# Editing a minibinder against a bacterial RimJ/RimL family N-acetyltransferase

Target, a bacterial RimJ/RimL family N-acetyltransferase: MIRLIQHTDAERIWSLVELNRKYLRKWLPWLDGNISINDTRKFITDSLTGYEQKTSMVHVIIDNQVCGICGFNSFNPSINAGFIGCWISEEYQGKGLVTEACRALEDIGFGPLGLNKIEIHVADGNIPSRKVAERLGYVETGSILDAEWLYDHYVDHVIYCKRNPANNKLHRTPANSAGATR

Starting design, a 74-residue minibinder: MRLRRKLSIIRRFLRREPIPRKELEEILESNGFNVWYNPFRRIMYAIDEEDPDILLIFNFDRDGFVVAEAYQYR

A model of the two together, with the target as the first chain:
Amino acid sequence: MIRLIQHTDAERIWSLVELNRKYLRKWLPWLDGNISINDTRKFITDSLTGYEQKTSMVHVIIDNQVCGICGFNSFNPSINAGFIGCWISEEYQGKGLVTEACRALEDIGFGPLGLNKIEIHVADGNIPSRKVAERLGYVETGSILDAEWLYDHYVDHVIYCKRNPANNKLHRTPANSAGATR
Amino acid sequence: MRLRRKLSIIRRFLRREPIPRKELEEILESNGFNVWYNPFRRIMYAIDEEDPDILLIFNFDRDGFVVAEAYQYR
């Protein structure tokens, strides 16, 4: 289950960050800058501001308790695209929770938000996250070399894309598609 | 304006002083780039709609200043 992030989530989210810091730091660039609950409170405030301004839509993942975060990290309104990002506590992995959360975000994105497409950008070495995108039926459409400065080195990102099913009933081969199919 | 000239302008601004994210966004948009930002990874993407072969990428620190830049041919 997912719901919009709330100010009252601050203590739980902070405890998850502290318990999972080494695990999350592997692929997330913000761990060294999140050193107190006040940093988590700022993150929540900024997320709610982004929601009001329609620049992001941040949710929490719930399995009896908040166990992670998922949402549209950003939008590109010029092409009507949304970009999903998620993280989950190490303890809660392997239960299909991220997959479920992403499906719920797709329903929101393709339904009420009317997005044309959704993208998931994954570090090329982040195999578990790549498998999530693949299980969800996202198509690998390209890569961005040196996409992210991750503490002390560059990582490449693989781009996974899903087009709104209401707008395109036929798909061509990934990344190298030509022609007029929608 | 050609991409090479636009890149030269942007790089000159980045070299002189640290530029806040919001100011860089304005410079890019005023030079014809389509820009979007991921605040959780602090990555800004920019494509020149007149020359879309190149994607510009900017990484930011937690204070909102550029720490790395890259580009890629698409």

In the starting model, the binder met the target through four strands and their loops. Its first strand lay near target Asn73, Asn76 and Phe83, and the following loop set binder Phe40 against target Phe43 and Val58. The other strands faced the target stretch from Ser143 to Tyr154.

All structures and outcomes here were computed predictions, with nothing measured in a laboratory. Each trial made an edit to the best design so far, called the parent, and was judged against it.

## Trial 1: p.Ala70Thr

With p.Ala70Thr, predicted affinity rose sharply. Alanine, on the binder's fourth strand, had only grazed target Asp146, whereas threonine hydrogen-bonded to that residue's backbone. Binder Asn59 also gained a hydrogen bond to the backbone of target Ala147. Threonine suits strands and holds a hydroxyl close to the main chain, which probably matched this exposed stretch of target backbone. The edit was carried forward.

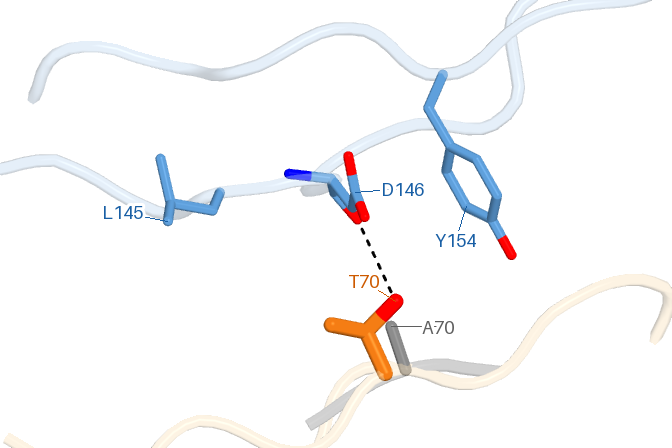
Close-up of p.Ala70Thr, with the old side chain in gray, the new one in orange, and target Leu145, Asp146 and Tyr154 in blue. Only one of the repeated predictions is pictured each time, with dashes for its possible hydrogen bonds; some don't hold up in repeat predictions, and the text doesn't count them.

## Trial 2: p.Phe40Met

The edit p.Phe40Met was a predicted loss. In the loop after the binder's first strand, phenylalanine had rested against target Phe43, Ser56, Val58 and Asn73. Methionine kept only Phe43 and Asn73. With the loop in this pose, a slender, flexible chain apparently filled the space less well than a broad ring. The parent stood.

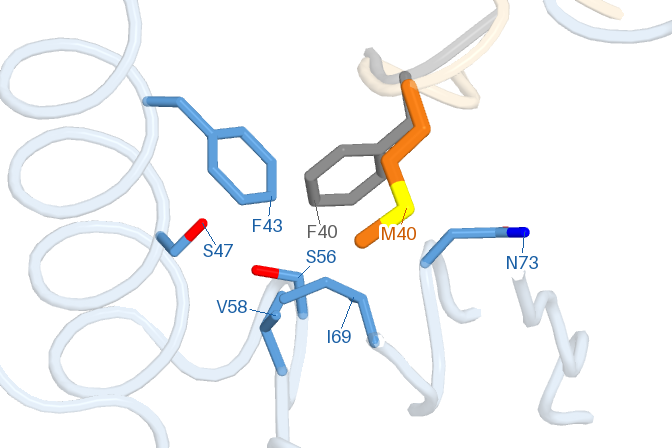
Binder p.Phe40Met among target Phe43, Ser56, Val58 and Asn73.

## Trial 3: p.Pro39Ile

Predicted affinity increased with p.Pro39Ile. The loop proline had made little contact with target Asn73. Isoleucine packed against target Asp46 and Asn73 and formed a backbone-to-backbone hydrogen bond with the latter. The pose shifted, and binder Phe40 left target Ser56 while reaching Ile69, Cys70 and Gly85. Proline restricts the backbone and lacks an amide hydrogen, so replacing it may have let the loop settle against the target strand. This design became the parent.

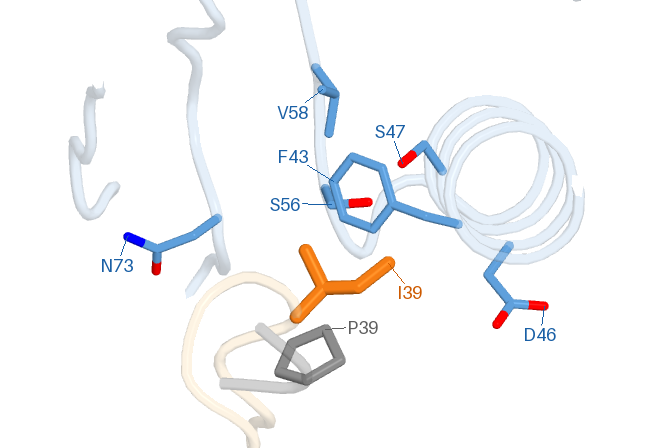
The p.Pro39Ile edit beside target Phe43, Asp46 and Asn73.

## Trial 4: p.Ile43His

The p.Ile43His edit was predicted to destabilize the complex greatly. Isoleucine, on the binder's second strand, had leaned on target Glu148. Histidine kept that contact and added a hydrogen bond, but binder Asn59 lost its packing with Glu148 and its bond to target Ala147. Binder Arg42 also lost its bond to the backbone of target Pro29. The polar ring seemed to disturb more than it contributed, and isoleucine stayed.

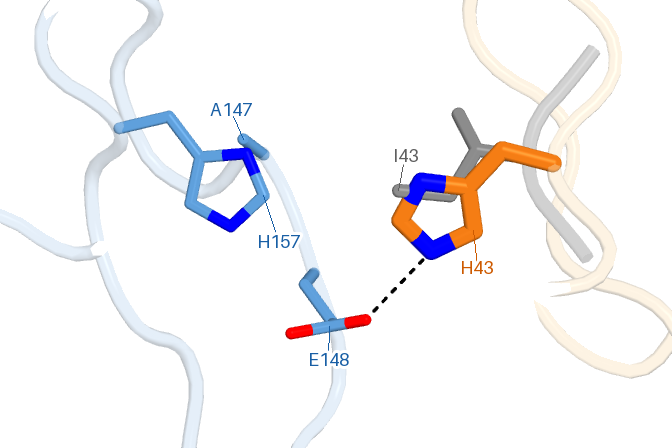
Binder p.Ile43His with target Ala147, Glu148 and His157.

## Trial 5: p.Phe40Met

Tried on the parent that now carried Ile39, p.Phe40Met left predicted affinity about the same. Methionine gave up the ring's contacts with target Phe43 and Ile69 but kept Val58, Cys70, Gly71, Asn73 and Gly85, and its backbone hydrogen-bonded to target Trp30. The shifted loop may have accommodated it better than in trial 2, a reminder that an edit's effect can depend on its neighbours. The parent kept phenylalanine.

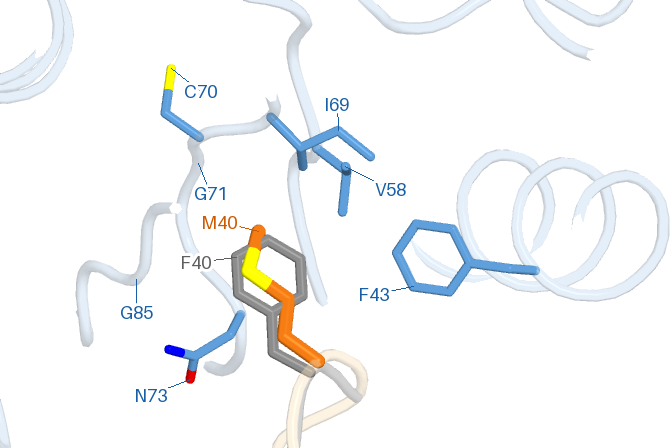
Binder p.Phe40Met among target Phe43, Val58, Ile69, Cys70 and Asn73.

## Trial 6: p.Arg62Pro

By the score, p.Arg62Pro was level with the parent. This binder loop arginine had touched target Gly33, hydrogen-bonded to its backbone and formed a salt bridge with target Asp39. Proline retained only the packing against Gly33. The polar contacts were evidently dispensable, perhaps because water competes well for such partners. The edit was not adopted.

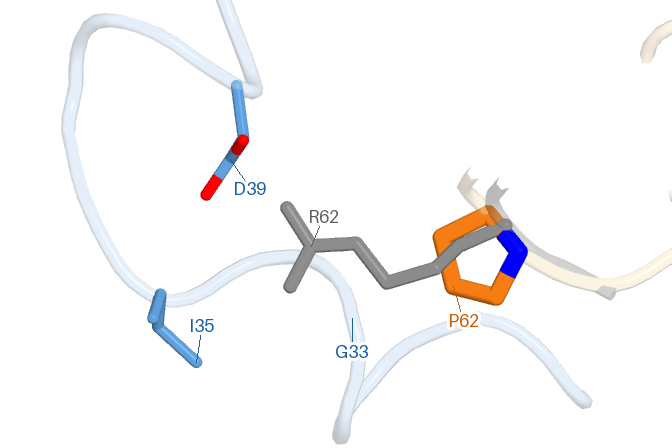
The p.Arg62Pro edit near target Gly33, Ile35 and Asp39.

## Trial 7: p.Glu69Ile

Predicted affinity held steady with p.Glu69Ile. Glutamate, on the binder's fourth strand, had merely brushed target Tyr154, and isoleucine found no lasting partner. Trading charge for hydrocarbon probably mattered little because the position contributed little to the interface. The parent was unchanged.

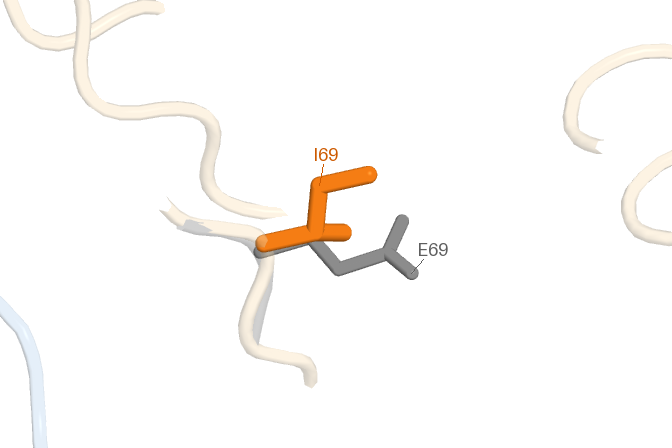
Binder p.Glu69Ile, with no target residue near enough to draw.

## Trial 8: p.Asn38Asp

Predicted affinity fell with p.Asn38Asp. On the binder's first strand, both asparagine and aspartate packed against target Asn73 and hydrogen-bonded to it. The difference appeared at binder Arg41, which left target Trp27 and Pro29 for His157 and the backbone of His121. The new negative charge may have drawn the arginine into a less useful position. Asparagine was retained.

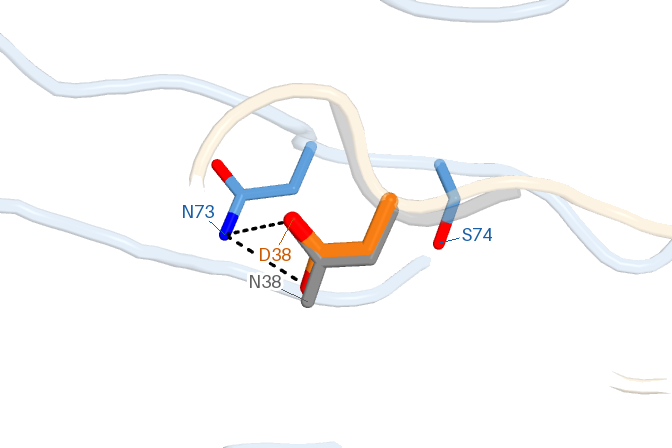
Binder p.Asn38Asp beside target Asn73 and Ser74.

## Trial 9: p.Asn59Ile

The edit p.Asn59Ile brought a large predicted loss. From the binder's third strand, asparagine had hydrogen-bonded to the backbone of target Ala147 and Trp149. Isoleucine still lay against target Glu148 and Trp149, but its side chain could not make those bonds, probably leaving backbone groups unsatisfied. Binder Arg41 and Arg42 also lost contacts with target Pro29, and Arg42 with target Trp30. The edit was dropped.

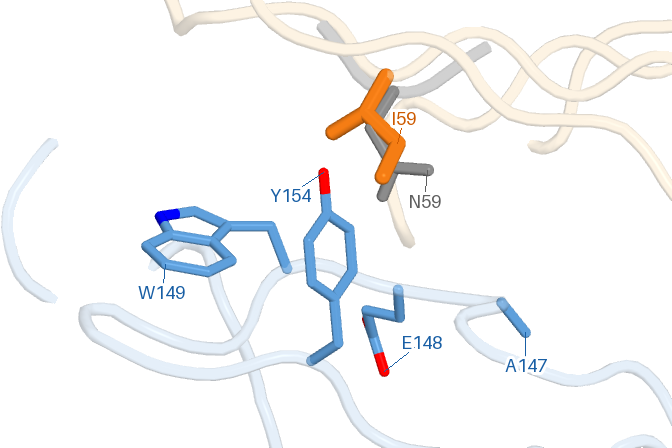
The p.Asn59Ile edit with target Ala147, Glu148, Trp149 and Tyr154.

## Trial 10: p.Tyr45Glu

The p.Tyr45Glu design was inferior by the score. At this position on the binder's second strand, tyrosine and glutamate alike made only glancing contact with target His121 and Ile144. The contacts did not explain the result, although tyrosine generally favors a strand more than glutamate does. Tyrosine stayed.

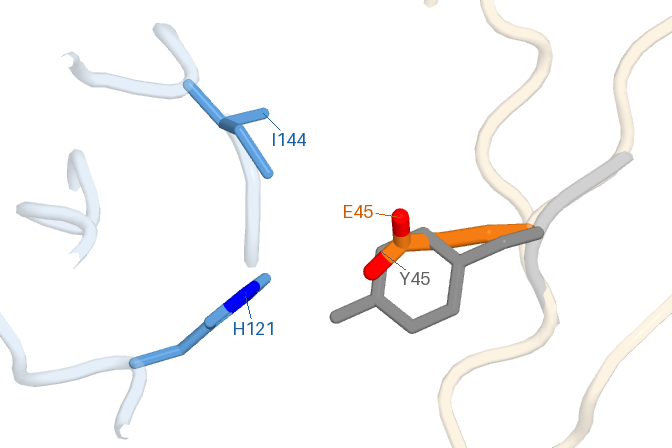
Binder p.Tyr45Glu near target His121 and Ile144.

## Trial 11: p.Asn38His

With p.Asn38His, predicted affinity decreased. Histidine preserved asparagine's hydrogen bond and packing with target Asn73 and also reached target Ser74 and Phe83, while the backbone of binder Tyr37 gained a bond to Ser74. Yet binder Arg41 lost contact with target Pro29, as it had with aspartate at position 38. That shared loss suggested that the small, neutral asparagine helped position the adjoining loop. The parent stood.

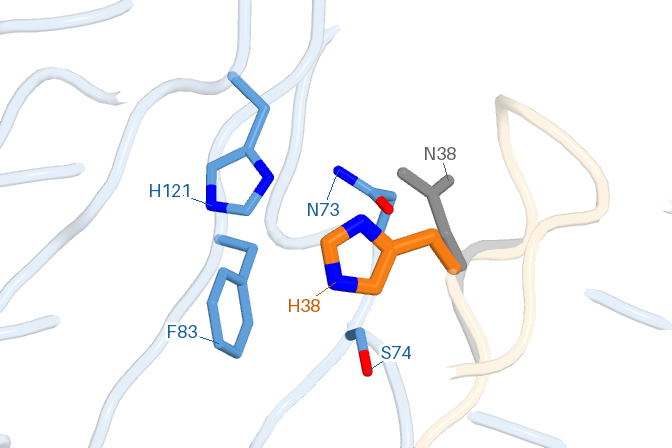
Binder p.Asn38His with target Asn73, Ser74, Phe83 and His121.

## Trial 12: p.Asn34Lys

The edit p.Asn34Lys gave neither a predicted gain nor a loss. Asparagine, on the binder's first strand, had hydrogen-bonded to target Asn76 and Ser78, whereas lysine only skimmed Ser78. Those bonds therefore seemed to add little net stability in the model. The edit was not kept.

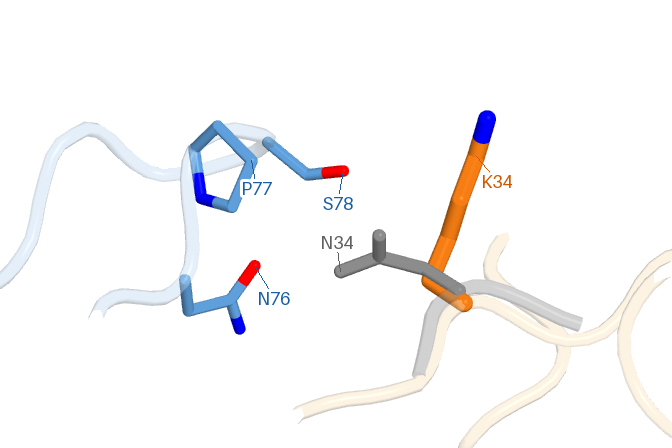
The p.Asn34Lys edit beside target Asn76, Pro77 and Ser78.

## Trial 13: p.Glu69Gln

Predicted affinity was essentially unchanged by p.Glu69Gln. Like glutamate, the neutral glutamine scarcely met target Tyr154, consistent with the tolerance seen in trial 7. Binder Arg42 lost its bond to the backbone of target Pro29 without evident cost, as also happened in trial 5, so that bond alone was unlikely to explain losses elsewhere. Glutamate remained.

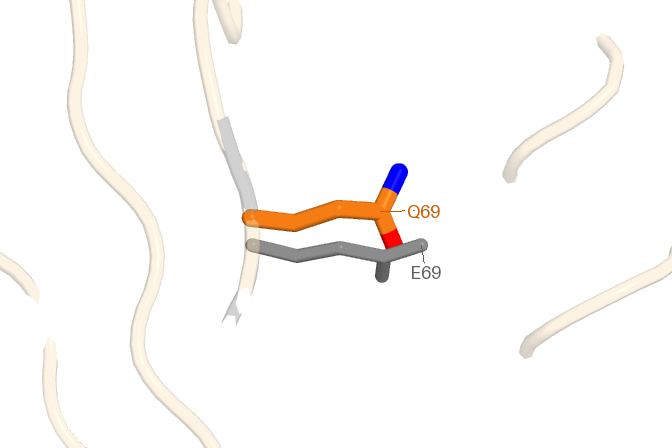
Binder p.Glu69Gln, with no target residue close enough to show.

## Trial 14: p.Arg41Gly

Predicted affinity fell steeply with p.Arg41Gly. This loop arginine had linked separate parts of the target, hydrogen-bonding to the backbone of Trp27, lying against Pro29 and forming a salt bridge with Glu148. Glycine hardly reached Pro29 or Glu148. Binder Phe40 also lost target Cys70, and a new bond from the backbone of binder Tyr37 to target Ser74 did not compensate. Both the missing side chain and a looser loop may have contributed. Arginine was retained.

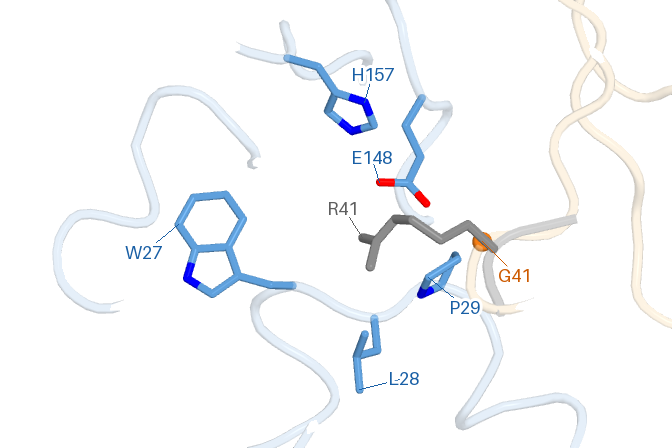
Binder p.Arg41Gly among target Trp27, Pro29, Glu148 and His157.

## Trial 15: p.Thr70Tyr

The p.Thr70Tyr edit was predicted to destabilize the complex. Tyrosine still packed against target Asp146 but lacked threonine's hydrogen bond to its backbone, and binder Arg42 lost its bond to target Pro29. Tyrosine's hydroxyl probably sat too far from the strand to substitute. Alanine had also lacked the Asp146 bond, pointing to hydroxyl placement as threonine's advantage. The parent kept threonine.

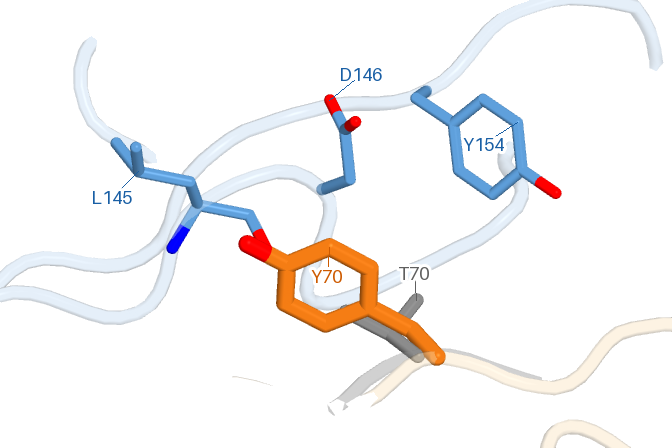
The p.Thr70Tyr edit with target Leu145, Asp146 and Tyr154.

## Trial 16: p.Asn31Leu

The edit p.Asn31Leu produced a predicted gain. Neither residue at this position in the binder's second helix touched the target consistently, so the contacts offered no explanation. Leucine favors helices more than asparagine does and may have steadied the binder's own fold. The edit was carried forward.

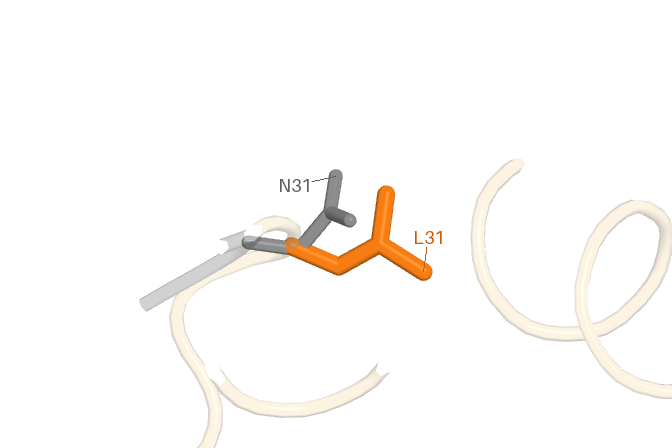
Binder p.Asn31Leu, with no target residue near enough to appear.

## The final design and what the target wants

The best design combined p.Asn31Leu + p.Pro39Ile + p.Ala70Thr. It was far superior to the starting design by the score, and its interface was predicted with confidence.

Final sequence: MRLRRKLSIIRRFLRREPIPRKELEEILESLGFNVWYNIFRRIMYAIDEEDPDILLIFNFDRDGFVVAETYQYR

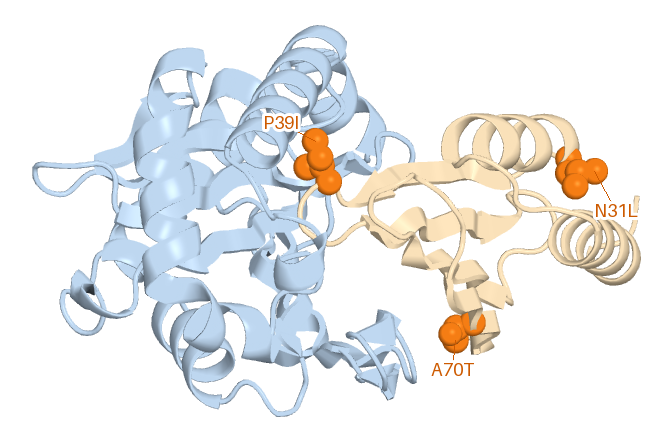
The whole final complex, with the target in pale blue, the binder in pale orange, and side chains that differ from the start as orange spheres.

The predictions favored a binder that satisfied the target's exposed backbone. Along target Asp146 to Trp149, that meant short polar side chains, threonine at binder position 70 and asparagine at 59, supported by a nonpolar isoleucine at 43. Near target Asn73, they favored a neutral asparagine at binder position 38, isoleucine with its free backbone amide at 39, and a large hydrophobic residue at 40, where methionine matched phenylalanine only after the pose shifted. Binder Arg41 supplied the length and positive charge to span target Trp27, Pro29 and Glu148. Binder Leu31 and Tyr45 were also preferred, for reasons the contacts left open.

The predictions argued against removing the side chain at binder position 41, making 59 hydrophobic, placing histidine at 38 or 43, adding negative charge at 38 or 45, or putting a bulky ring at 70. Binder positions 34, 62 and 69 tolerated the replacements tried. New contacts at 38 and 43 brought no benefit when neighbouring residues lost theirs, so the edits to avoid included those that unsettled binder Arg41 or Asn59.